A lysine on a loop, with a proline beside it and strand leucines nearby, is the landmark of this site. The target is the FAD-binding FR-type domain of NADH-cytochrome b5 reductase 2 from Pyricularia oryzae, and its partner is a 94-residue minibinder.

Target sequence: KGFVSLQLDDVEVVNHNTKRLRFKLPEDDMVSGLHVASALLTKFKPEGAEKPVLRPYTPISDEDQKGYLDLIVKKYEGGPMSTHIHELVPGQKLDFKGPLPKYEWS

Starting binder: SELERRRGKVVDAASSLLKIVLMFSPDRQARRWARSGLRALRAGDFERTREIVRRIKDYLEEKGLFEEFFIPYIEDFFEDVIRELKEFAELLAQ

Predicted complex (target, then binder):
């Protein structure tokens, strides 16, 4: 509940352990209107696991960006989500949950 | 090194959990403790970080606040992080 599955559209290799990943939004500009969203929660359940892996990421956001959600992800040895994200290819999906609109962030 | 790998794993899990509390808990006290936990974690004080994570978990249980998260297996995640912090703190104390 509250998670949206977004399809990976494009991957750019930034360096040996860092990628920029562009996910396609469902079709509206709801995220483009939230240019200061602090973080999104990602979810991935490995095959055979009882529990999902949950990890927050801060998207690269720009008030003018529409239709896409971009992440810069550094891969960490032993980091299950960063490893999973680095293994994604365009066409595959990842689950996201956004923060509540009335979060008091400082 | 193996020690650095284990440190990275526990820091990744603990910081993620504390940030989830900051993002999704409507309770100001839980958020205050989450910020303190992140400070302790950045300082490398893994035992204090564990104490804070345990305190947050116990508090959310007492108040019946876990249902407000709507995040599957969040309680199991708390227990995993508490265990991993304890184990790593003990390793460092050897």
């Amino acid at each position: 509940k509250g998670f949206v599955s977004l399809q990976l559209d494009d991957v750019e290799v930034v360096n040996h352990n860092t990628k920029r990943l562009r996910f396609k939004l469902p079709e509206d500009d709801m995220v483009s209107g939230l240019h200061v969203a602090s973080a999104l929660l990602t979810k991935f359940k490995p095959e055979g696991a009882e529990k999902p892996v949950l990890r927050p990421y801060t998207p690269i956001s720009d008030e003018d960006q529409k239709g896409y959600l971009d992440l810069i992800v550094k891969k960490y040895e032993g980091g299950p989500m960063s490893t999973h994200i680095h293994e994604l290819v365009p066409g595959q999906k990842l689950d996201f949950k956004g923060p509540l609109p009335k979060y008091e962030w400082s | 090194s193996e020690l650095e790998r284990r440190r990275g794993k526990v820091v990744d899990a603990a910081s993620s959990l504390l940030k989830i509390v900051l993002m999704f808990s409507p309770d100001r006290q839980a958020r205050r403790w989450a910020r303190s936990g992140l400070r302790a974690l950045r300082a490398g004080d893994f035992e204090r970080t564990r104490e804070i994570v345990r305190r947050i978990k116990d508090y959310l249980e007492e108040k019946g606040l876990f249902e407000e998260f709507f995040i599957p297996y969040i309680e199991d995640f708390f227990e995993d992080v508490i265990r991993e912090l304890k184990e790593f703190a003990e390793l460092l104390a050897q």

All structures and outcomes here are computer predictions, based on how a model rates the interface, and none is measured.

At the start, the binder's first helix runs past target Glu77, Arg55 and Pro56 to the patch around Leu41. A binder loop and the fifth helix cover target Lys51, the landmark lysine, along with Pro52 and Leu54. Each trial makes one or more swaps in the reference, meaning the best binder so far, and is judged against it.

Binder Phe77, in the fifth helix, rests on target Leu54, so what does adding a hydroxyl with F77Y do? The swap is predicted to be helpful, and this variant becomes the reference. Tyr77 keeps Leu54, reaches target Lys51 and forms a hydrogen bond to the backbone of target Pro52. Elsewhere, binder Met23 gains target Leu41, while binder Ile71 loses Leu54. The likely benefit is a polar anchor added without giving up the ring's packing.

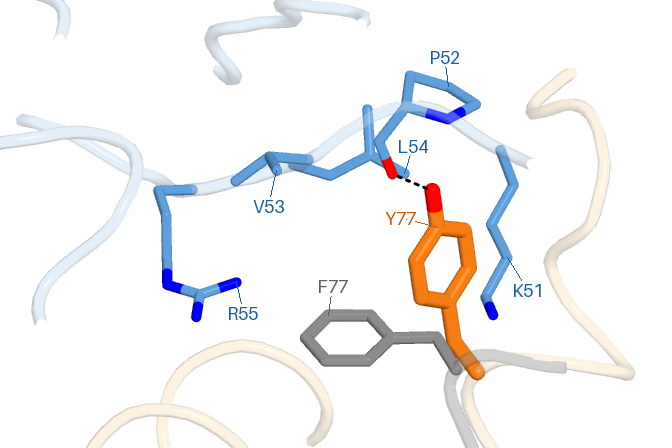
F77Y, with the old side chain in gray, the new one in orange, and target Lys51, Pro52, Val53, Leu54 and Arg55 in blue. Throughout, dashed lines are the polar contacts of just the one model drawn; a bond that most other predictions lack is treated as absent in the text.

In the same helix, Asp76 lies against target Lys51 and Asp80 forms a salt bridge with it. How does the neutral pair D76V+D80Q fare? It is predicted to be severely damaging, and the model finds no reliable placement for the binder. Losing negative charge around the lysine is a plausible cause, though this trial cannot divide the blame between the swaps.

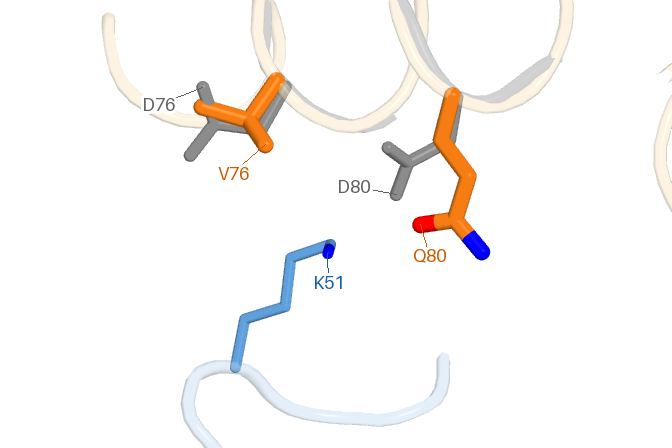
D76V+D80Q beside target Lys51, with the variant laid onto the earlier design's pose.

Over in the first helix, binder Asp12 touches target Arg55 and pairs with its charge. What follows from D12M? The prediction is that it is very harmful, with no trustworthy bound arrangement. Methionine could lie along an arginine but cannot form a salt bridge, which suggests that the charge matters here.

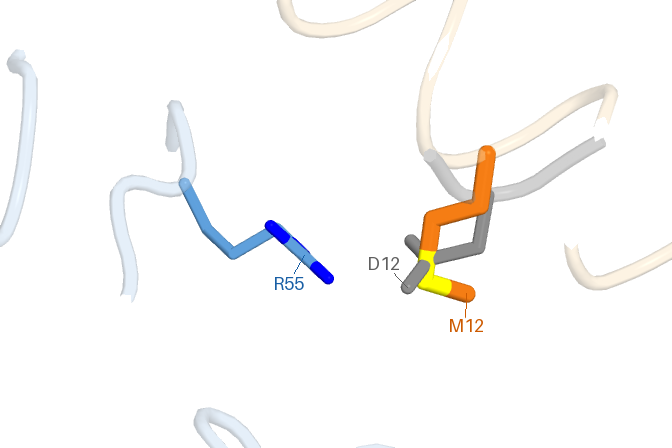
D12M next to target Arg55.

Binder Tyr77 contacts target Lys51 and Leu54 and hydrogen-bonds to the Pro52 backbone. What about Y77Q, which offers a different hydrogen-bonding group? This swap is predicted to be highly damaging. The binder's position becomes uncertain, probably because a flexible amide lacks the broad ring that both packs and holds the polar group in place.

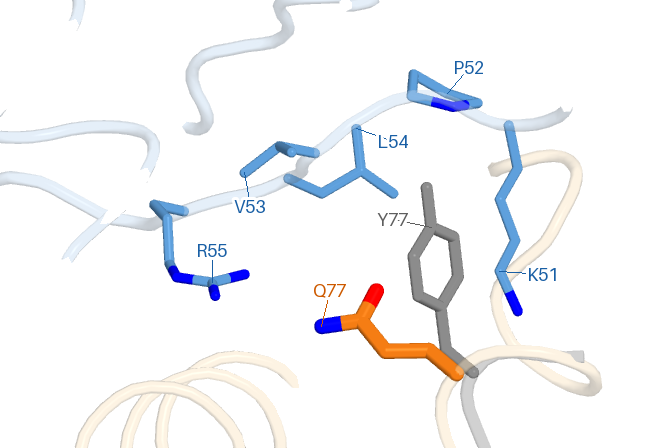
Y77Q with the target stretch from Lys51 to Arg55.

Another binder tyrosine, Tyr73, sits in a loop against target Lys51 and Pro52. How does Y73H compare? Histidine is predicted to be strongly harmful, and no convincing complex emerges. Its smaller, more polar ring may cover the proline and the lysine's carbon chain less well.

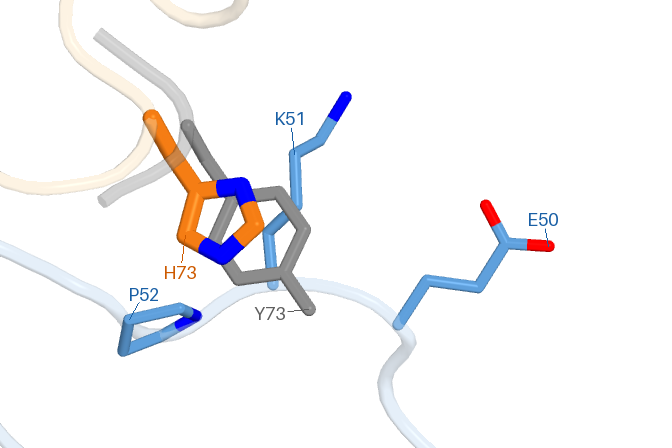
Y73H near target Glu50, Lys51 and Pro52.

Binder Pro26 has no lasting target contact, whereas Ile71 leans on target Leu41 and Lys97. What happens when P26D+I71D makes both loop positions acidic? Together the swaps are predicted to be very damaging, leaving the binder without a dependable docking position. A charge pressed against Leu41 could be costly, but an effect of Asp26 cannot be excluded.

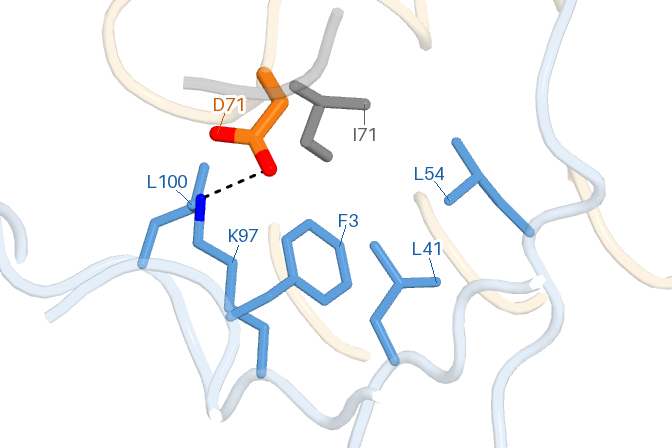
I71D among target Phe3, Leu41, Leu54, Lys97 and Leu100.

Suppose binder Asp76 stays, and only Asp80, the salt-bridge partner of target Lys51, changes through D80I. What then? This alone is predicted to be severely harmful, and the model cannot place the binder with confidence. Both variants lacking Asp80 fare badly, pointing to its charge pairing as important, while the need for Asp76 remains unsettled.

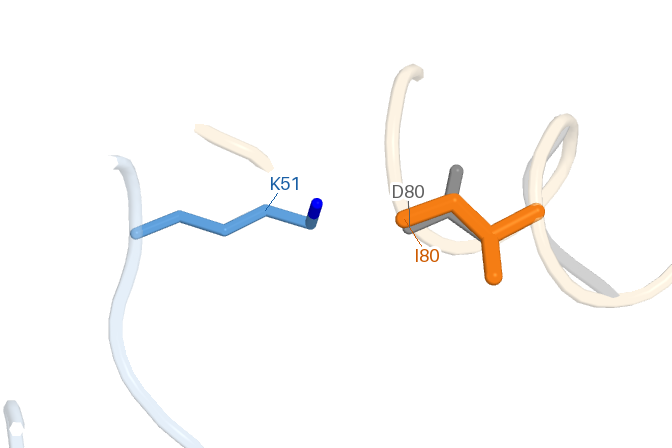
D80I and target Lys51, with the variant superimposed on the earlier design's pose.

What should we expect from P26S, given that this binder loop proline makes no steady contact with the target? The swap is predicted to be greatly advantageous, and it joins Tyr77 in the reference. Ser26 makes no steady contact either, so the contacts do not explain the gain. One possibility is that freeing the backbone from proline's constraint lets the end of the first helix settle better.

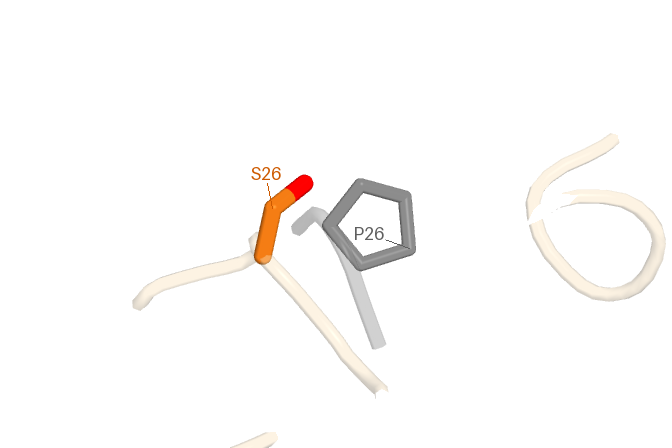
P26S, with no target residue near enough to be drawn.

Binder Arg42, in the second helix, also lacks a regular partner on the target. Does reversing its charge with R42D matter? The reversal is predicted to be harmless but brings no clear gain, so the reference keeps arginine. Asp42 likewise does not engage the target, which probably accounts for the indifference.

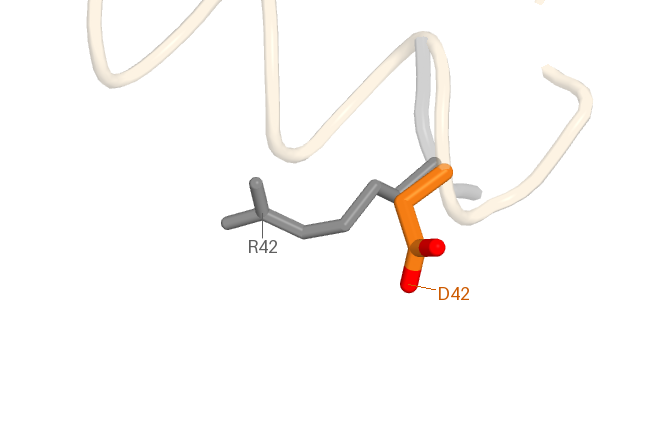
R42D, with no target residue within drawing range.

Binder Lys9, in the first helix, only grazes target Gly78, and the binder's loop residue Phe70 brushes target Lys1 and Lys97. Where does K9Q+F70G lead? The pair is predicted to be helpful, and both swaps pass into the reference. Gln9 now sits against Gly78, while Gly70 retains only a faint contact with Lys97. Closer packing at one position or a freer loop at the other could be responsible, as neither swap is tested alone.

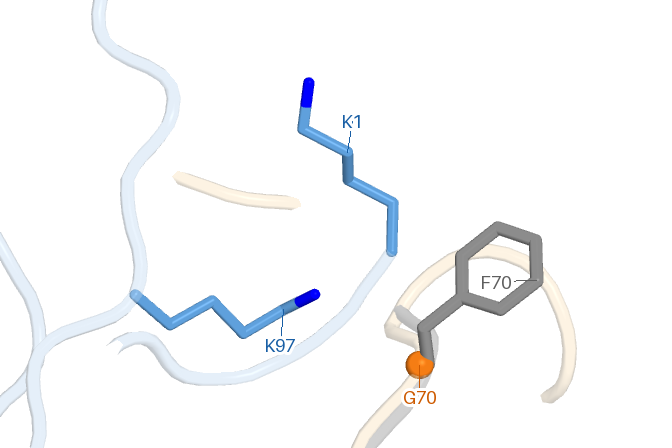
F70G with target Lys1 and Lys97.

With binder Gln9 on target Gly78, and binder Lys19 farther along the helix on target Pro56, what comes of Q9E+K19Q? The combination is predicted to be tolerated, about level with the reference, which stays as it is. Glu9 and Gln19 keep the same partners. These contacts seem to depend more on a side chain's reach than on its charge.

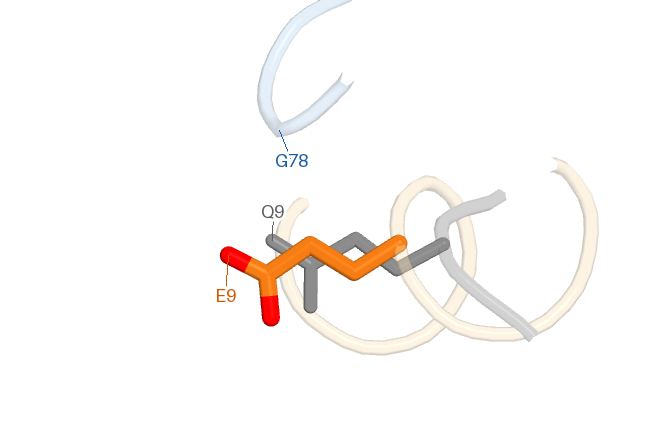
Q9E beside target Gly78.

In the current reference, binder Tyr73 rests on target Lys51. What is the effect of removing its hydroxyl with Y73F? The swap is predicted to be harmless, with too little difference to be carried forward. Phe73 lies against target Lys51 and Pro52. Taken with the histidine result, this suggests that the position needs a largely nonpolar six-membered ring and can spare the hydroxyl.

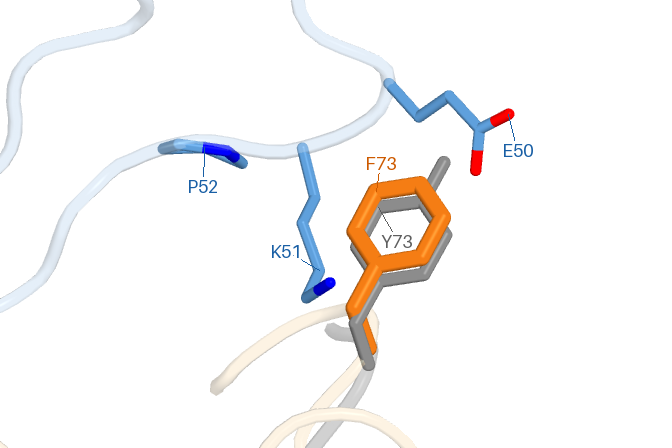
Y73F alongside target Glu50, Lys51 and Pro52.

At the end of the first helix, binder Met23 covers target Ala39, Leu40, Leu41 and Pro99, while binder Phe24 covers target Leu41, Lys97, Gly98 and Pro99. How does the design respond to M23I+F24D? These swaps are predicted to be heavily damaging, and no well-defined complex remains. Aspartate puts a charge where a ring meets a mostly nonpolar patch, and isoleucine is shorter and more rigid than methionine. Either could spoil the fit.

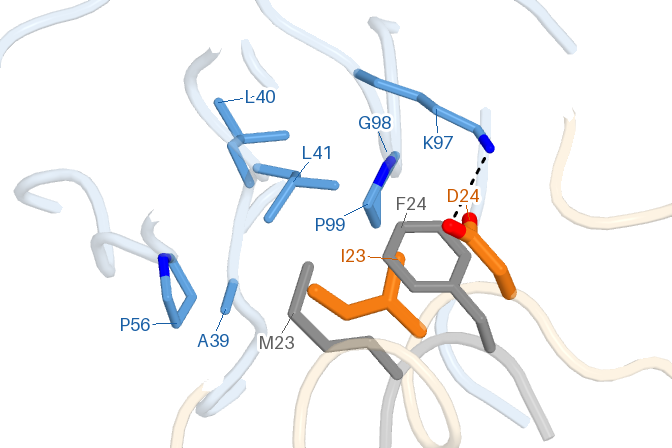
M23I+F24D with target Ala39, Leu40, Leu41, Pro56, Lys97, Gly98 and Pro99.

Binder Tyr77 still spans target Lys51, Leu54 and the Pro52 backbone. What does a flexible, nonpolar side chain do there, as in Y77M? It is predicted to be harmful, though the drop is not drastic. Met77 holds on to Leu54 but loses Lys51 and the hydrogen bond, while binder Ile71 regains target Lys97. Nonpolar packing apparently does only part of tyrosine's job.

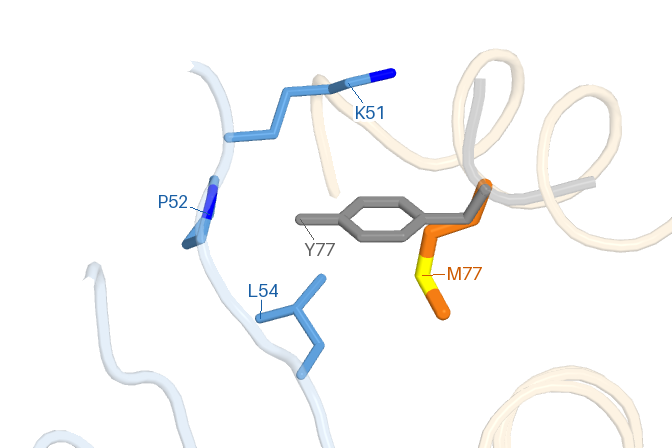
Y77M facing target Lys51, Pro52 and Leu54.

The binder's loop residue Ile71 now rests on target Leu41. Does moving its branch point with I71L make a difference? Leucine is predicted to be tolerated, ranking about the same, and the reference retains isoleucine. Leu71 touches target Phe3 and Leu54 as well as Leu41, and binder Phe24 picks up target Leu100. Either aliphatic shape seems adequate, and a wider set of contacts need not mean a better design.

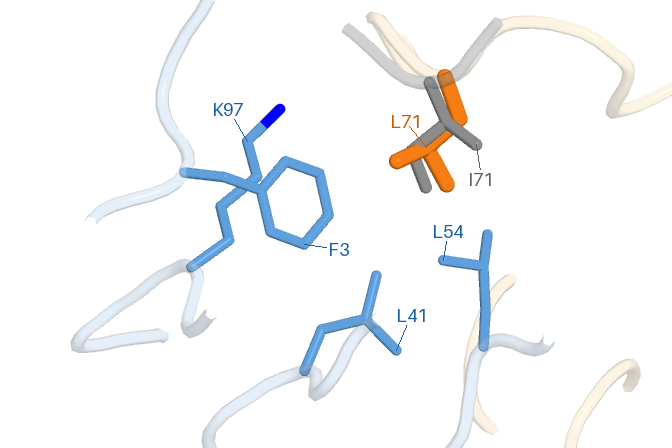
I71L amid target Phe3, Leu41, Leu54 and Lys97.

Small Ser16, in the binder's first helix, lies against target Pro56, while binder Tyr77 engages target Lys51, Pro52 and Leu54. What results from S16Q+Y77K? The pair is predicted to be very harmful. The binder adopts a different pose, with Gln16 on target Trp105 and Lys77 lacking any stable partner. Glutamine may crowd Pro56, and lysine may be repelled by Lys51. Since other replacements of Tyr77 already rank lower, we cannot tell what S16Q contributes.

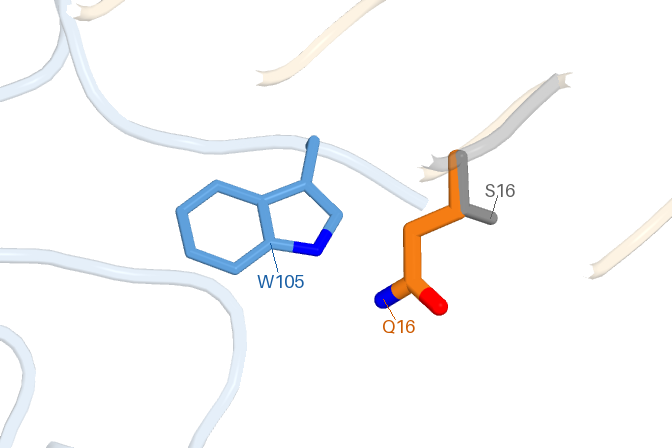
S16Q by target Trp105, with the old binder laid onto the new pose.

And if binder Asp12, salt-bridged to target Arg55, becomes a large aromatic through D12W? The swap is predicted to be severely damaging. Trp12 touches Arg55 and target Tyr57, but the salt bridge is gone. As with methionine, added nonpolar surface appears unable to replace the charge pair.

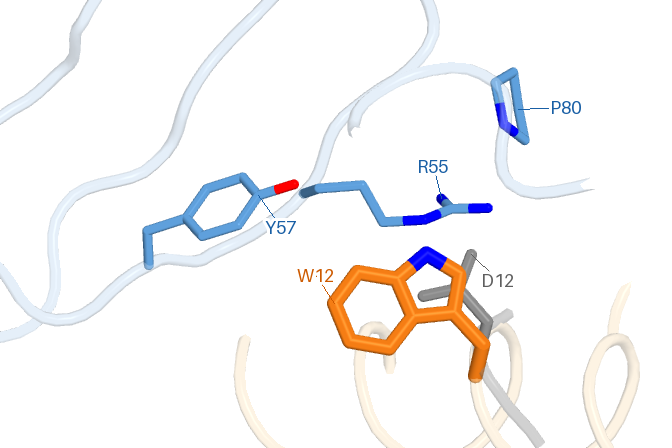
D12W with target Arg55, Tyr57 and Pro80.

The best design of the series is therefore the reference carrying K9Q+P26S+F70G+F77Y, a combination predicted to be greatly advantageous compared with the start.

Final binder: SELERRRGQVVDAASSLLKIVLMFSSDRQARRWARSGLRALRAGDFERTREIVRRIKDYLEEKGLFEEFGIPYIEDYFEDVIRELKEFAELLAQ

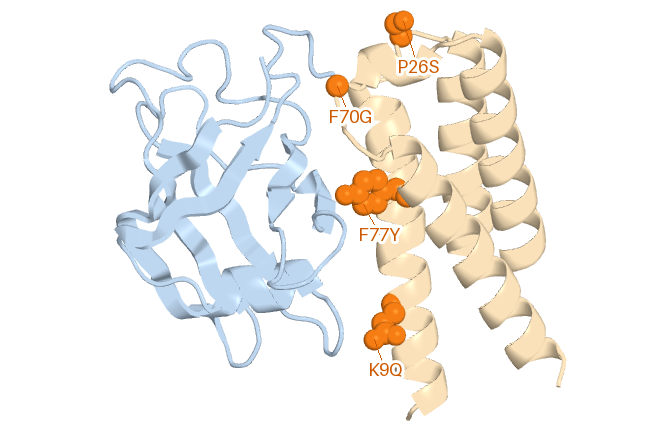
The whole final complex, with the target in pale blue, the binder in pale orange and the side chains that differ from the start as orange spheres.

What, then, does this target want from a binder? The predictions favor aspartates at binder positions 12 and 80, paired with target Arg55 and Lys51 respectively. They favor tyrosine at 77, where it can both cover target Leu54 and bond to the Pro52 backbone, and either tyrosine or phenylalanine at 73. Around target Leu41 they favor nonpolar side chains, namely binder Met23, Phe24 and isoleucine or leucine at 71, although the evidence against charge there comes only from paired swaps.

Away from that core, the predictions prefer serine to proline at binder position 26, and Gln9 together with Gly70, while leaving room for changes of charge at 9, 19 and 42. They advise against trading the salt-bridging aspartates for nonpolar residues, giving up the six-membered rings at 73 and 77, and bringing acids into the target's Leu41 patch.